# Mutating a nanobody against an Emticicia MoaF-like domain

The surface this nanobody covered, on a MoaF-like domain-containing protein from Emticicia, was a patch of strands rich in aromatic and aliphatic side chains, bordered by acidic loops. All structures and binding effects described here, however plausible, were computed rather than measured.

Target sequence: MNKILLLIGSIVFLSSCVGKGEEIPLIKTGKLEVGQTYVYDYGDALYEVKCLTDSTLRWECVFGEEKGRQETDRYYQKELEGNSVFVTWAEADGIGVSQVIDFNKNKVQSYLLIDKKIELAEAKITKK

Starting nanobody: QLQLVESGGGLVQAGGSLRLSCTASGRTEAMGWFRQGPGKEREFVASIKWNGYNTYYADSVKGRFTISRDNAKNTLYLQMNSLKSEDTAVYYCAKLRGGLRLRPLPTPDRVNVWGKGTRVTVSS

Modelled complex:
């Protein structure tokens, strides 16, 4: 029995198969899609976000302390490298929202400008 | 009923440090510390949201005090450094309203639940 033959066979097949088991299909968009509803899960709250047009979105808190709070706002988005997007909008009460969404990790990093202070939050994002 | 129990108060010399703890009997969206000095009204010290990094400080303690929380233990902390005689007070743990768009307000009349308080005395 030769250790070299066993290692060569294992290395070739194991390296090609590692991380290729049952995979969740990646979302193939680098932006939020018009007509699609997304669910943002912050842990203590859930929001539904839908781009109604290429310039307006509607968000609604569907679980948590702010349940029922909703608005339609003008938004902007810019595709980033790495299957990611920057999204931003202003809300009627002066809150500013900026987000980096990583569609490979299904994560949103949210930055909210509230009363002259930036507040951070992270959510998981899924398609509804 | 949510209950809040503070600990860690005591006597400390000026320039020293002290760490306060507050154990909550359940999950809270936002928590904070208030204090009441002799003959004064209860005043805001610091607050923190559930995510552990949205924090707010009174100007008088900014840079000297650090608020933190351990959600697995339902415990709130206040690390107090560079203590001054004017920090002498009873310190109260408090449950506050919080949420993604809800900043915890720094006023006592917005507090949902109070702890019993722990006394901190800073000697010169």
């Amino acid at each position: 029995m030769n250790k070299i033959l066993l290692l060569i066979g294992s290395i070739v097949f194991l390296s090609s198969c590692v991380g290729k088991g049952e995979e969740i299909p990646l979302i193939k968009t680098g932006k939020l899609e018009v007509g699609q509803t997304y669910v943002y899960d912050y842990g203590d709250a859930l929001y539904e976000v839908k781009c109604l047009t290429d310039s307006t979105l509607r968000w609604e808190c569907v679980f948590g302390e702010e349940k029922g709070r909703q608005e339609t706002d003008r938004y902007y988005q810019k595709e980033l490298e790495g299957n990611s997007v920057f999204v931003t909008w202003a809300e009627a009460d002066g809150i500013g929202v900026s987000q980096v969404i990583d569609f490979n990790k299904n994560k949103v990093q949210s930055y909210l400008l509230i009363d002259k202070k930036i507040e951070l939050a992270e959510a998981k994002i899924t398609k509804k | 009923q949510l209950q809040l129990v503070e600990s860690g108060g005591g006597l400390v010399q000026a320039g020293g440090s002290l760490r306060l703890s507050c154990t909550a009997s359940g999950r809270t969206e936002a928590m904070g510390w208030f204090r009441q000095g002799p003959g004064k009204e209860r005043e805001f010290v610091a607050s923190i949201k559930w995510n552990g990094y949205n924090t707010y400080y009174a100007d008088s303690v900014k840079g000297r005090f650090t608020i933190s929380r351990d959600n697995a233990k339902n415990t709130l902390y206040l690390q107090m450094n560079s203590l001054k005689s004017e920090d002498t007070a009873v310190y109260y743990c408090a449950k506050l309203r919080g949420g993604l768009r809800l900043r915890p307000l720094p006023t006592p009349d917005r507090v949902n639940v109070w702890g019993k308080g722990t006394r901190v005395t800073v000697s010169s």

Numbering is sequential along each chain and follows no antibody scheme. At the start, binder residues 97 to 103 lay across the hydrophobic patch and nearby acids, while binder residues 49 to 56 met the target strand carrying Glu119 and Leu120.

## Serine in place of Arg101

Put simply, serine here made the binder stick far less tightly in the prediction. Arg101 had rested against target Trp59, Arg69 and Ile95 and formed a salt bridge with Glu91. The variant had no reliable docking position, probably because serine was too short to cover that surface and had no charge to offer.

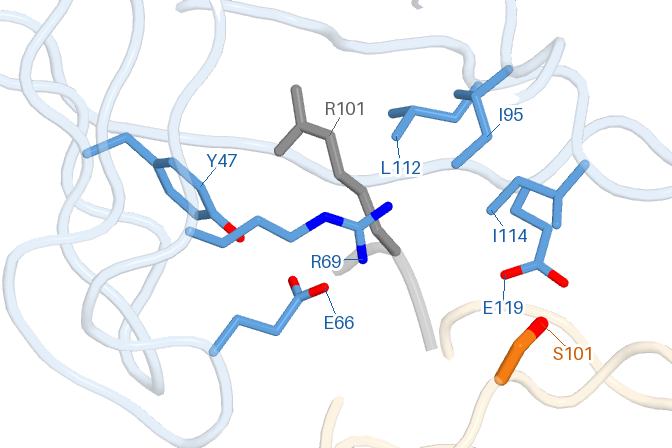
Serine (orange) in place of Arg101 (gray), overlaid on the earlier pose, with target residues including Tyr47, Arg69 and Ile95 in blue. Only one of the repeated predictions is pictured each time, with dashes for its possible hydrogen bonds; the text follows the consensus of the predictions, so the two can differ.

## Tyrosine in place of Trp50

Modelling suggested that this mutation enhanced recognition of the target. Tryptophan had only grazed target Tyr42 and Asp44, whereas tyrosine settled against Gly43 and Asp44, so the smaller ring seemed to fit this loop better. Binder Arg103 also gained a hydrogen bond to the backbone of target Ile114 and contact with Lys117. Tyr50 was carried forward.

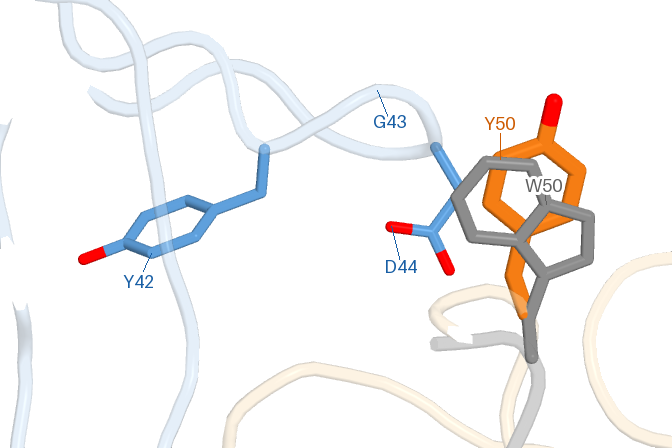
Tyrosine in place of Trp50, beside target Tyr42, Gly43 and Asp44.

## Leucine in place of Arg101

Against the best design so far, predicted binding was far weaker, and no dependable complex emerged. Leucine offered more nonpolar surface than serine but also failed, suggesting that the site needed arginine's reach, its charge pairing with target Glu91, or both.

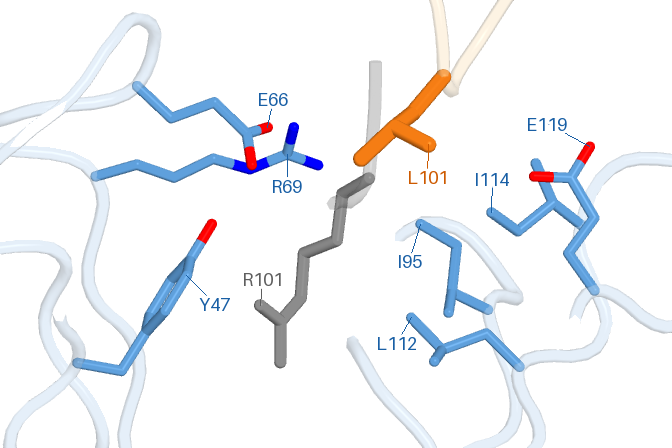
Leucine in place of Arg101, overlaid on the earlier pose near target Tyr47, Arg69 and Ile95.

## Phenylalanine in place of Leu100

With this mutation applied, expected binding was greatly reduced. Leu100 had nestled among target Tyr42, Tyr47 and Leu112, with its backbone hydrogen-bonded to Glu66. The variant could not be placed with confidence. Since both side chains are hydrophobic, the larger, rigid ring was the likely problem.

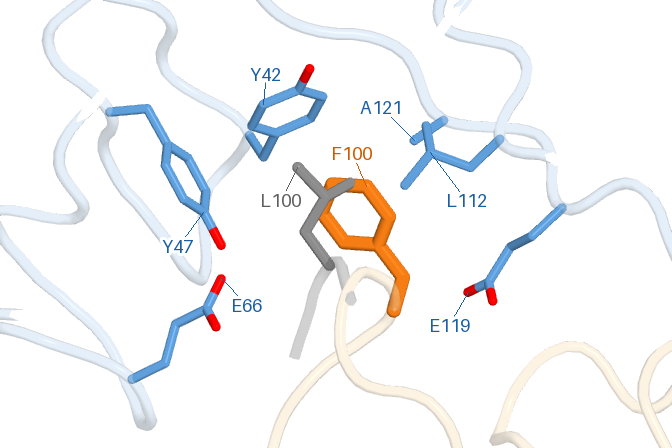
Phenylalanine in place of Leu100, among target Tyr42, Tyr47 and Leu112.

## Arginine in place of Tyr50

This variant's computed affinity appeared far lower than that of the best design so far. Tyrosine's packing on target Gly43 and Asp44 gave way to an uncertain binding mode. A positive charge beside an aspartate sounds attractive, but a flat ring apparently served this loop better.

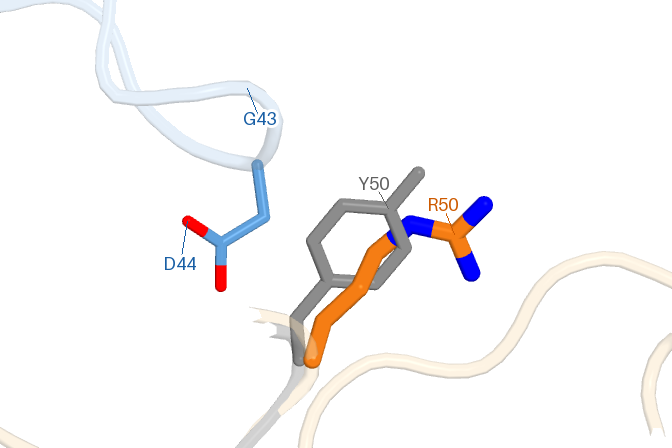
Arginine in place of Tyr50, overlaid on the earlier pose beside target Gly43 and Asp44.

## Tryptophan in place of Arg103

In short, tryptophan was predicted to loosen binding drastically. Arg103 had lain along target Ile114 and Lys117 and formed a salt bridge with Glu119. No convincing pose remained, perhaps because the bulky, neutral indole could neither follow that path nor pair with the acid.

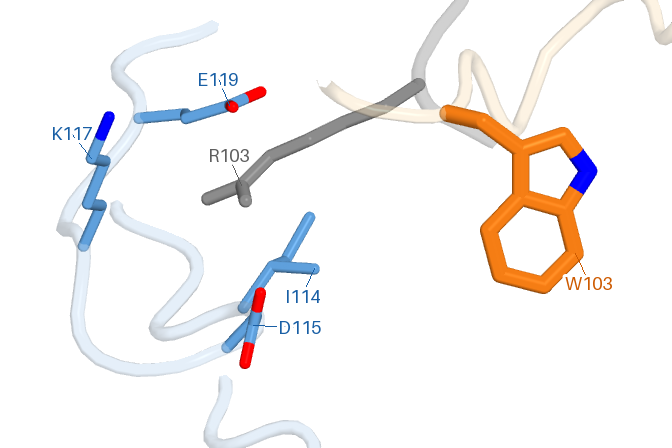
Tryptophan in place of Arg103, overlaid on the earlier pose near target Ile114, Asp115, Lys117 and Glu119.

## Leucine in place of Arg27

The model indicated that leucine hindered recognition. Arg27 had hydrogen-bonded to the backbone of target Gly43 and leaned on Asp44; leucine, whose side chain has no donor, made no lasting contact. Binder Lys95 also lost its salt bridge to target Glu65, so the effect seemed to spread.

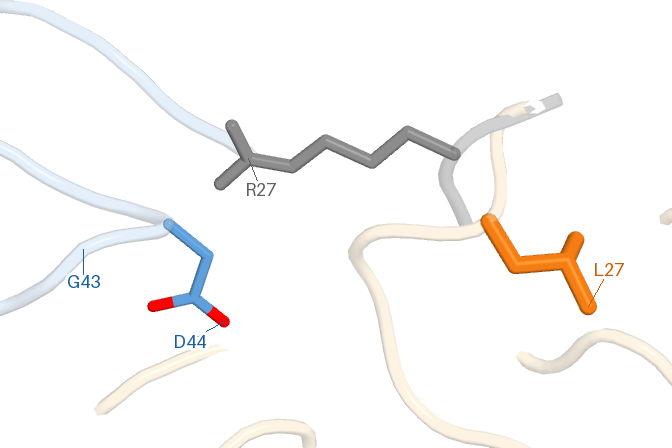
Leucine in place of Arg27, near target Gly43 and Asp44.

## Valine in place of Asn54 and asparagine in place of Arg97

Next to the best design so far, this pair was far weaker in modelled binding and had no settled pose. Asn54 had hydrogen-bonded to the backbone of target Leu120, and Arg97 had paired with target Glu65. Valine lacks the amide and asparagine the charge, so either could have been responsible.

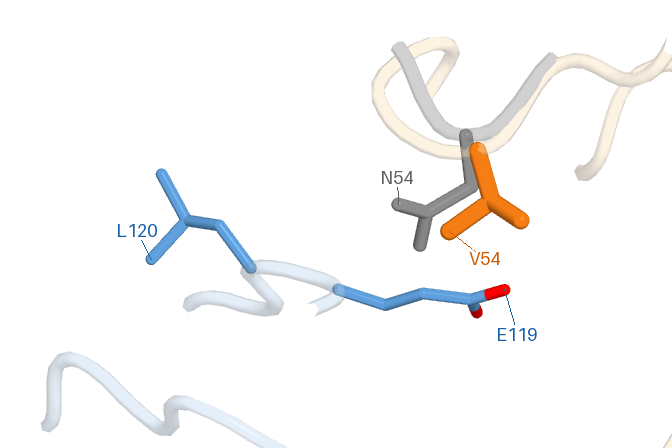
Valine in place of Asn54, overlaid on the earlier pose beside target Glu119 and Leu120.

## Glycine in place of Tyr53 and phenylalanine in place of Leu100

With both mutations applied, predicted binding was reduced. Glycine gave up Tyr53's contacts with target Leu120, Ala121 and Glu122. The binder shifted, and its Phe100 touched target Tyr42, Leu112 and Ala121 without leucine's contacts to Tyr47 and Glu66. The ring could thus be accommodated, though seemingly only in a different arrangement.

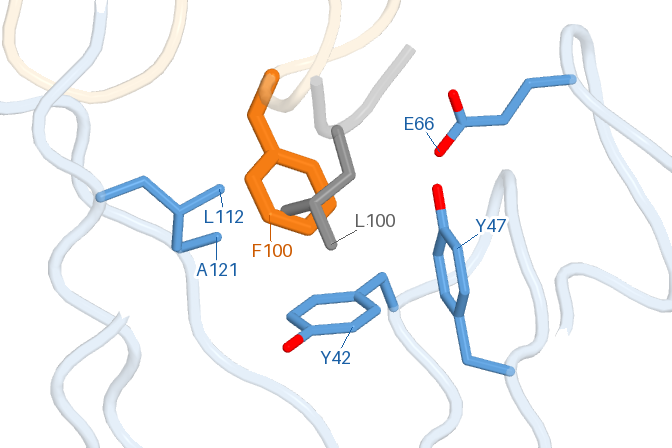
Phenylalanine in place of Leu100, with target Tyr42, Tyr47, Leu112 and Ala121.

## Asparagine in place of Lys95 and leucine in place of Arg103

Computed affinity fell far below that of the best design so far, and the docking became unreliable. Lys95 and Arg103 had formed salt bridges with target Glu65 and Glu119, respectively. Removing two positive charges facing an acidic surface plausibly explained the drop, though their shares were not separated.

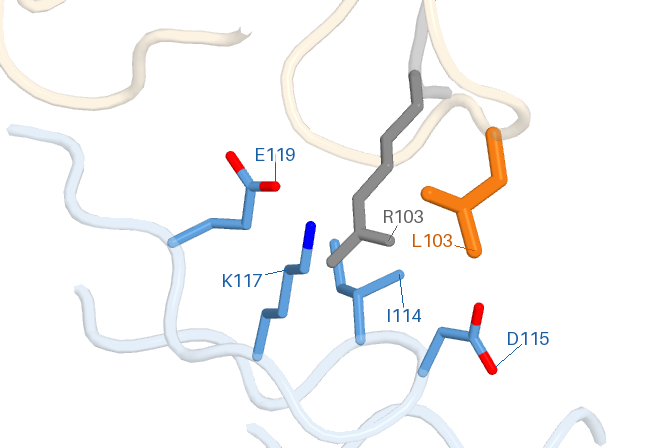
Leucine in place of Arg103, near target Ile114, Asp115, Lys117 and Glu119.

## Glutamine in place of Tyr50

Simply put, glutamine made the modelled binder hold on far less tightly, with no trustworthy pose. Like arginine, it put a flexible polar chain where a ring had lain on target Gly43 and Asp44, strengthening the case for an aromatic residue here.

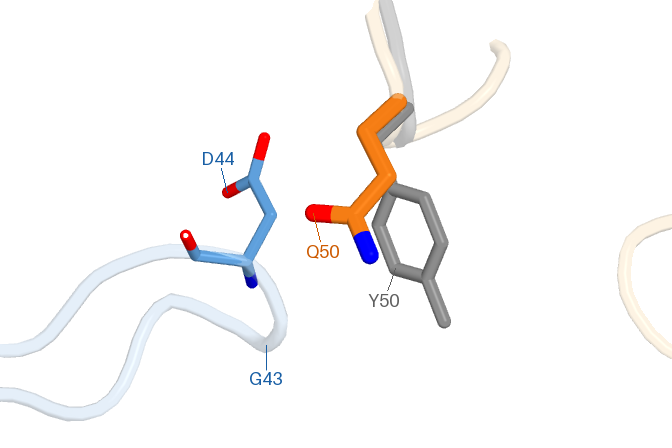
Glutamine in place of Tyr50, overlaid on the earlier pose beside target Gly43 and Asp44.

## Tyrosine in place of Glu29 and methionine in place of Arg101

The prediction suggested that this pair severely hindered recognition. Tyrosine removed a negative charge near target Glu65, but methionine could not replace Arg101's salt bridge to target Glu91, and no clear binding mode survived. The earlier Arg101 variants made methionine the likelier cause without clearing tyrosine.

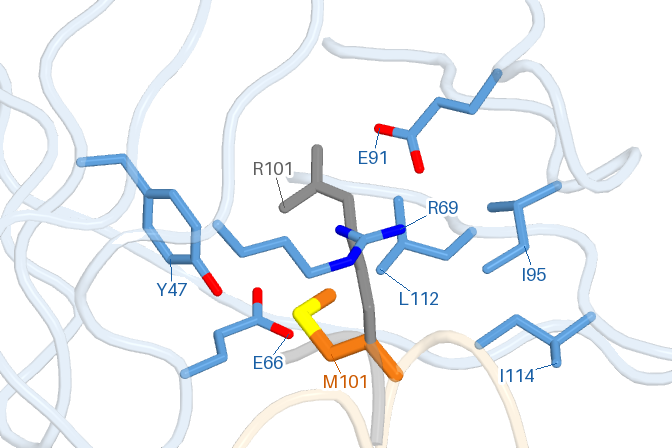
Methionine in place of Arg101, near target Tyr47, Arg69, Glu91 and Ile95.

## Tryptophan in place of Tyr50 and phenylalanine in place of Leu100

Versus the best design so far, expected binding was far weaker, with no secure placement. Both mutations added bulk, one at target Gly43 and Asp44 and the other at Tyr42, Tyr47 and Leu112. Restoring the original tryptophan did not rescue phenylalanine.

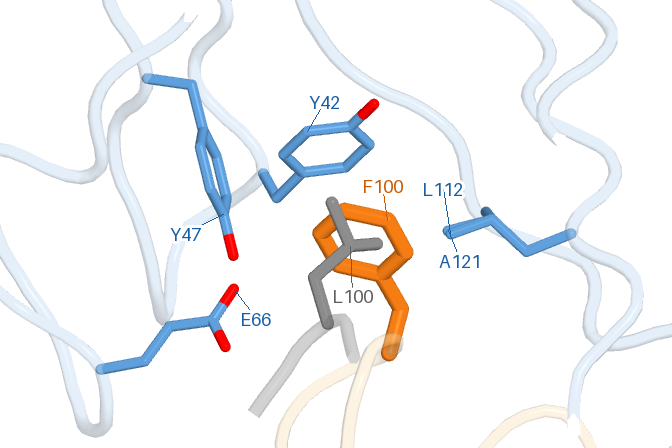
Phenylalanine in place of Leu100, beside target Tyr42, Tyr47 and Leu112.

## Arginine in place of Gly98

With arginine introduced, computed binding dropped sharply. Gly98 had only brushed target Glu65, so lost contacts did not explain why the variant lacked a credible pose. The binder loop may have needed glycine's small size or backbone freedom.

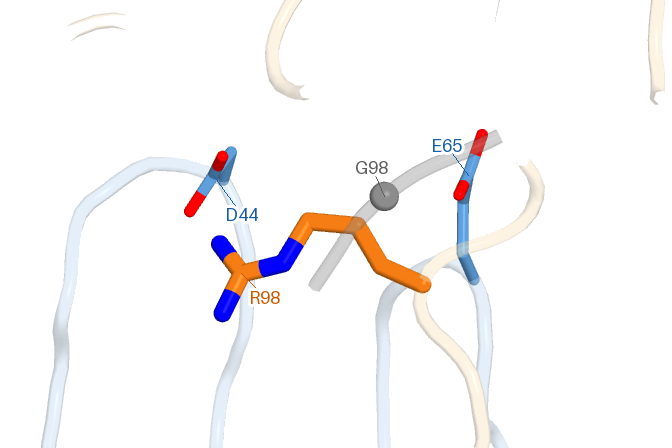
Arginine in place of Gly98, near target Asp44 and Glu65.

## Arginine in place of Lys49 and tyrosine in place of Gly99

This variant's predicted affinity seemed far lower than that of the best design so far, and its position was unresolved. Lys49 had paired with target Glu119, while Gly99 had skimmed target Glu66. Arginine preserved the charge, so crowding by tyrosine was a reasonable suspect, but neither mutation was tested alone.

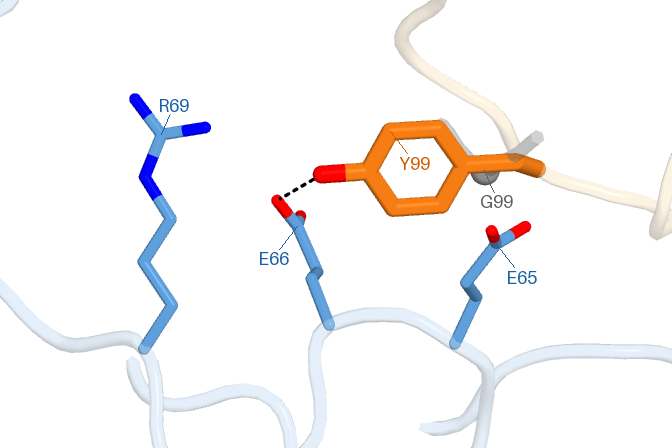
Tyrosine in place of Gly99, near target Glu65, Glu66 and Arg69.

## Phenylalanine in place of Tyr53 and tyrosine in place of Arg97

In plain terms, these mutations were predicted to make the binder stick less tightly. Tyr53 had packed against target Leu120 and Ala121 and hydrogen-bonded to the Glu122 backbone. Phenylalanine kept no steady contact, hinting that the hydroxyl had held the ring in place. Tyr97 only grazed target Glu65, where arginine had made a salt bridge. Either loss could have mattered.

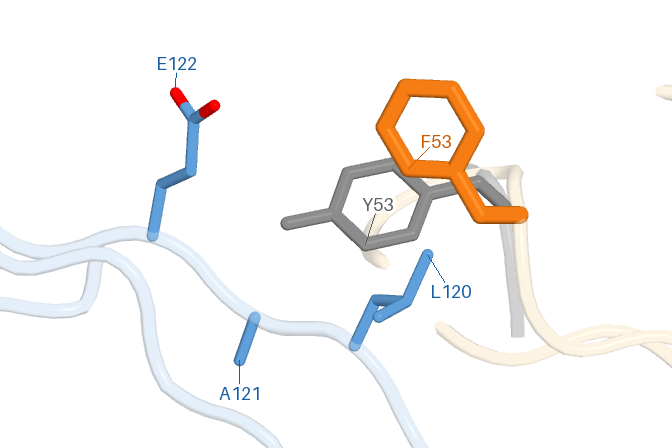
Phenylalanine in place of Tyr53, beside target Leu120, Ala121 and Glu122.

## Glycine in place of Glu29 and aspartate in place of Asn112

Modelling suggested that this pair greatly enhanced recognition, and both mutations were carried forward. Glu29 had pressed against target Glu65, acid against acid, whereas glycine just brushed target Asp44. Relief of that repulsion was a plausible cause. However, binder Asp112 brought a new negative charge near the same Glu65, where asparagine had made no stable contact, and neither mutation was isolated.

Elsewhere, binder Lys49 and Tyr56 gained packing on target Glu119 and Lys117, respectively. Binder Arg101 gained a hydrogen bond to target Tyr47 but lost its backbone bond to Glu66 and its packing on Glu91, and binder Arg103 lost its hydrogen bond to target Ile114.

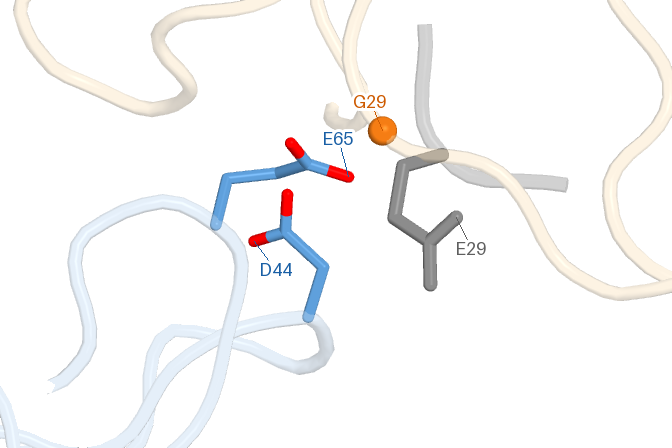
Glycine in place of Glu29, near target Asp44 and Glu65.

## Serine in place of Asn51 and valine in place of Pro108

Compared with the best design so far, predicted binding was stronger, and both mutations were kept. Serine preserved asparagine's hydrogen bond to the backbone of target Leu120, and binder Tyr53 gained packing on target Glu122. Position 108 made no persistent contact before or after. A subtle loop adjustment was possible, but the contacts did not clearly explain the gain.

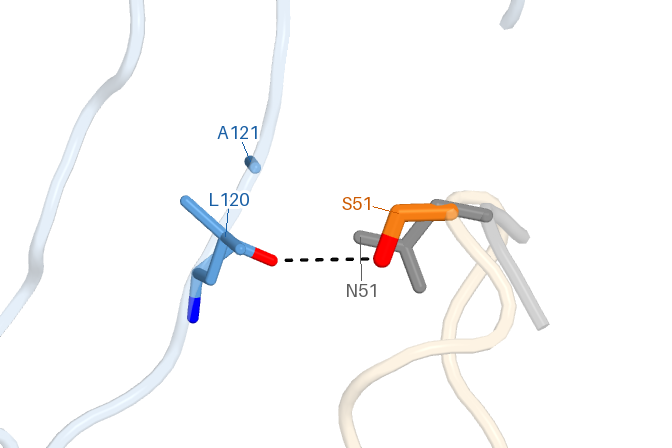
Serine in place of Asn51, beside target Leu120 and Ala121.

## The final design and what this target wanted

The best design overall carried Gly29, Tyr50, Ser51, Val108 and Asp112. It had a confidently modelled interface and was predicted to bind far better than the start.

Final nanobody: QLQLVESGGGLVQAGGSLRLSCTASGRTGAMGWFRQGPGKEREFVASIKYSGYNTYYADSVKGRFTISRDNAKNTLYLQMNSLKSEDTAVYYCAKLRGGLRLRPLPTVDRVDVWGKGTRVTVSS

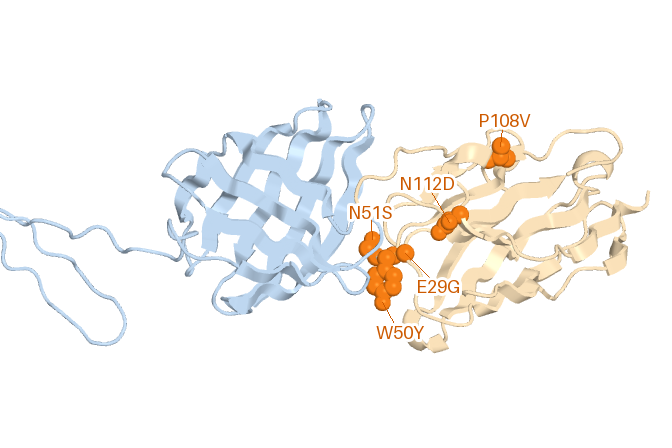
The final complex, with the target pale blue, the binder pale orange and side chains that differ from the start as orange spheres.

The predictions favored a core of binder Leu100 and Arg101: a branched aliphatic side chain against target Tyr42, Tyr47 and Leu112, and a long cation that could lie over target Trp59 and Ile95 while pairing with Glu66 and Glu91. Around it they favored positive charges facing acids, with binder Lys49, Lys95 and Arg103 finally meeting target Glu119, Glu65 and Asp115, respectively.

At the target's Gly43 and Asp44 loop, the preferred partners were a tyrosine ring at binder position 50 and a hydrogen-bonding arginine at 27. Along the target's Glu119 to Glu122 strand, the best design used small polar residues at 51 and 54 to bond with the backbone, and tyrosines at 53 and 56 for packing.

The predictions disfavored replacing binder Arg101 or Arg103, putting a flexible polar chain at 50, and adding bulk at 98 or 100. On the weaker evidence of paired mutations, they also favored keeping glycine at 99 and avoiding an acid at 29.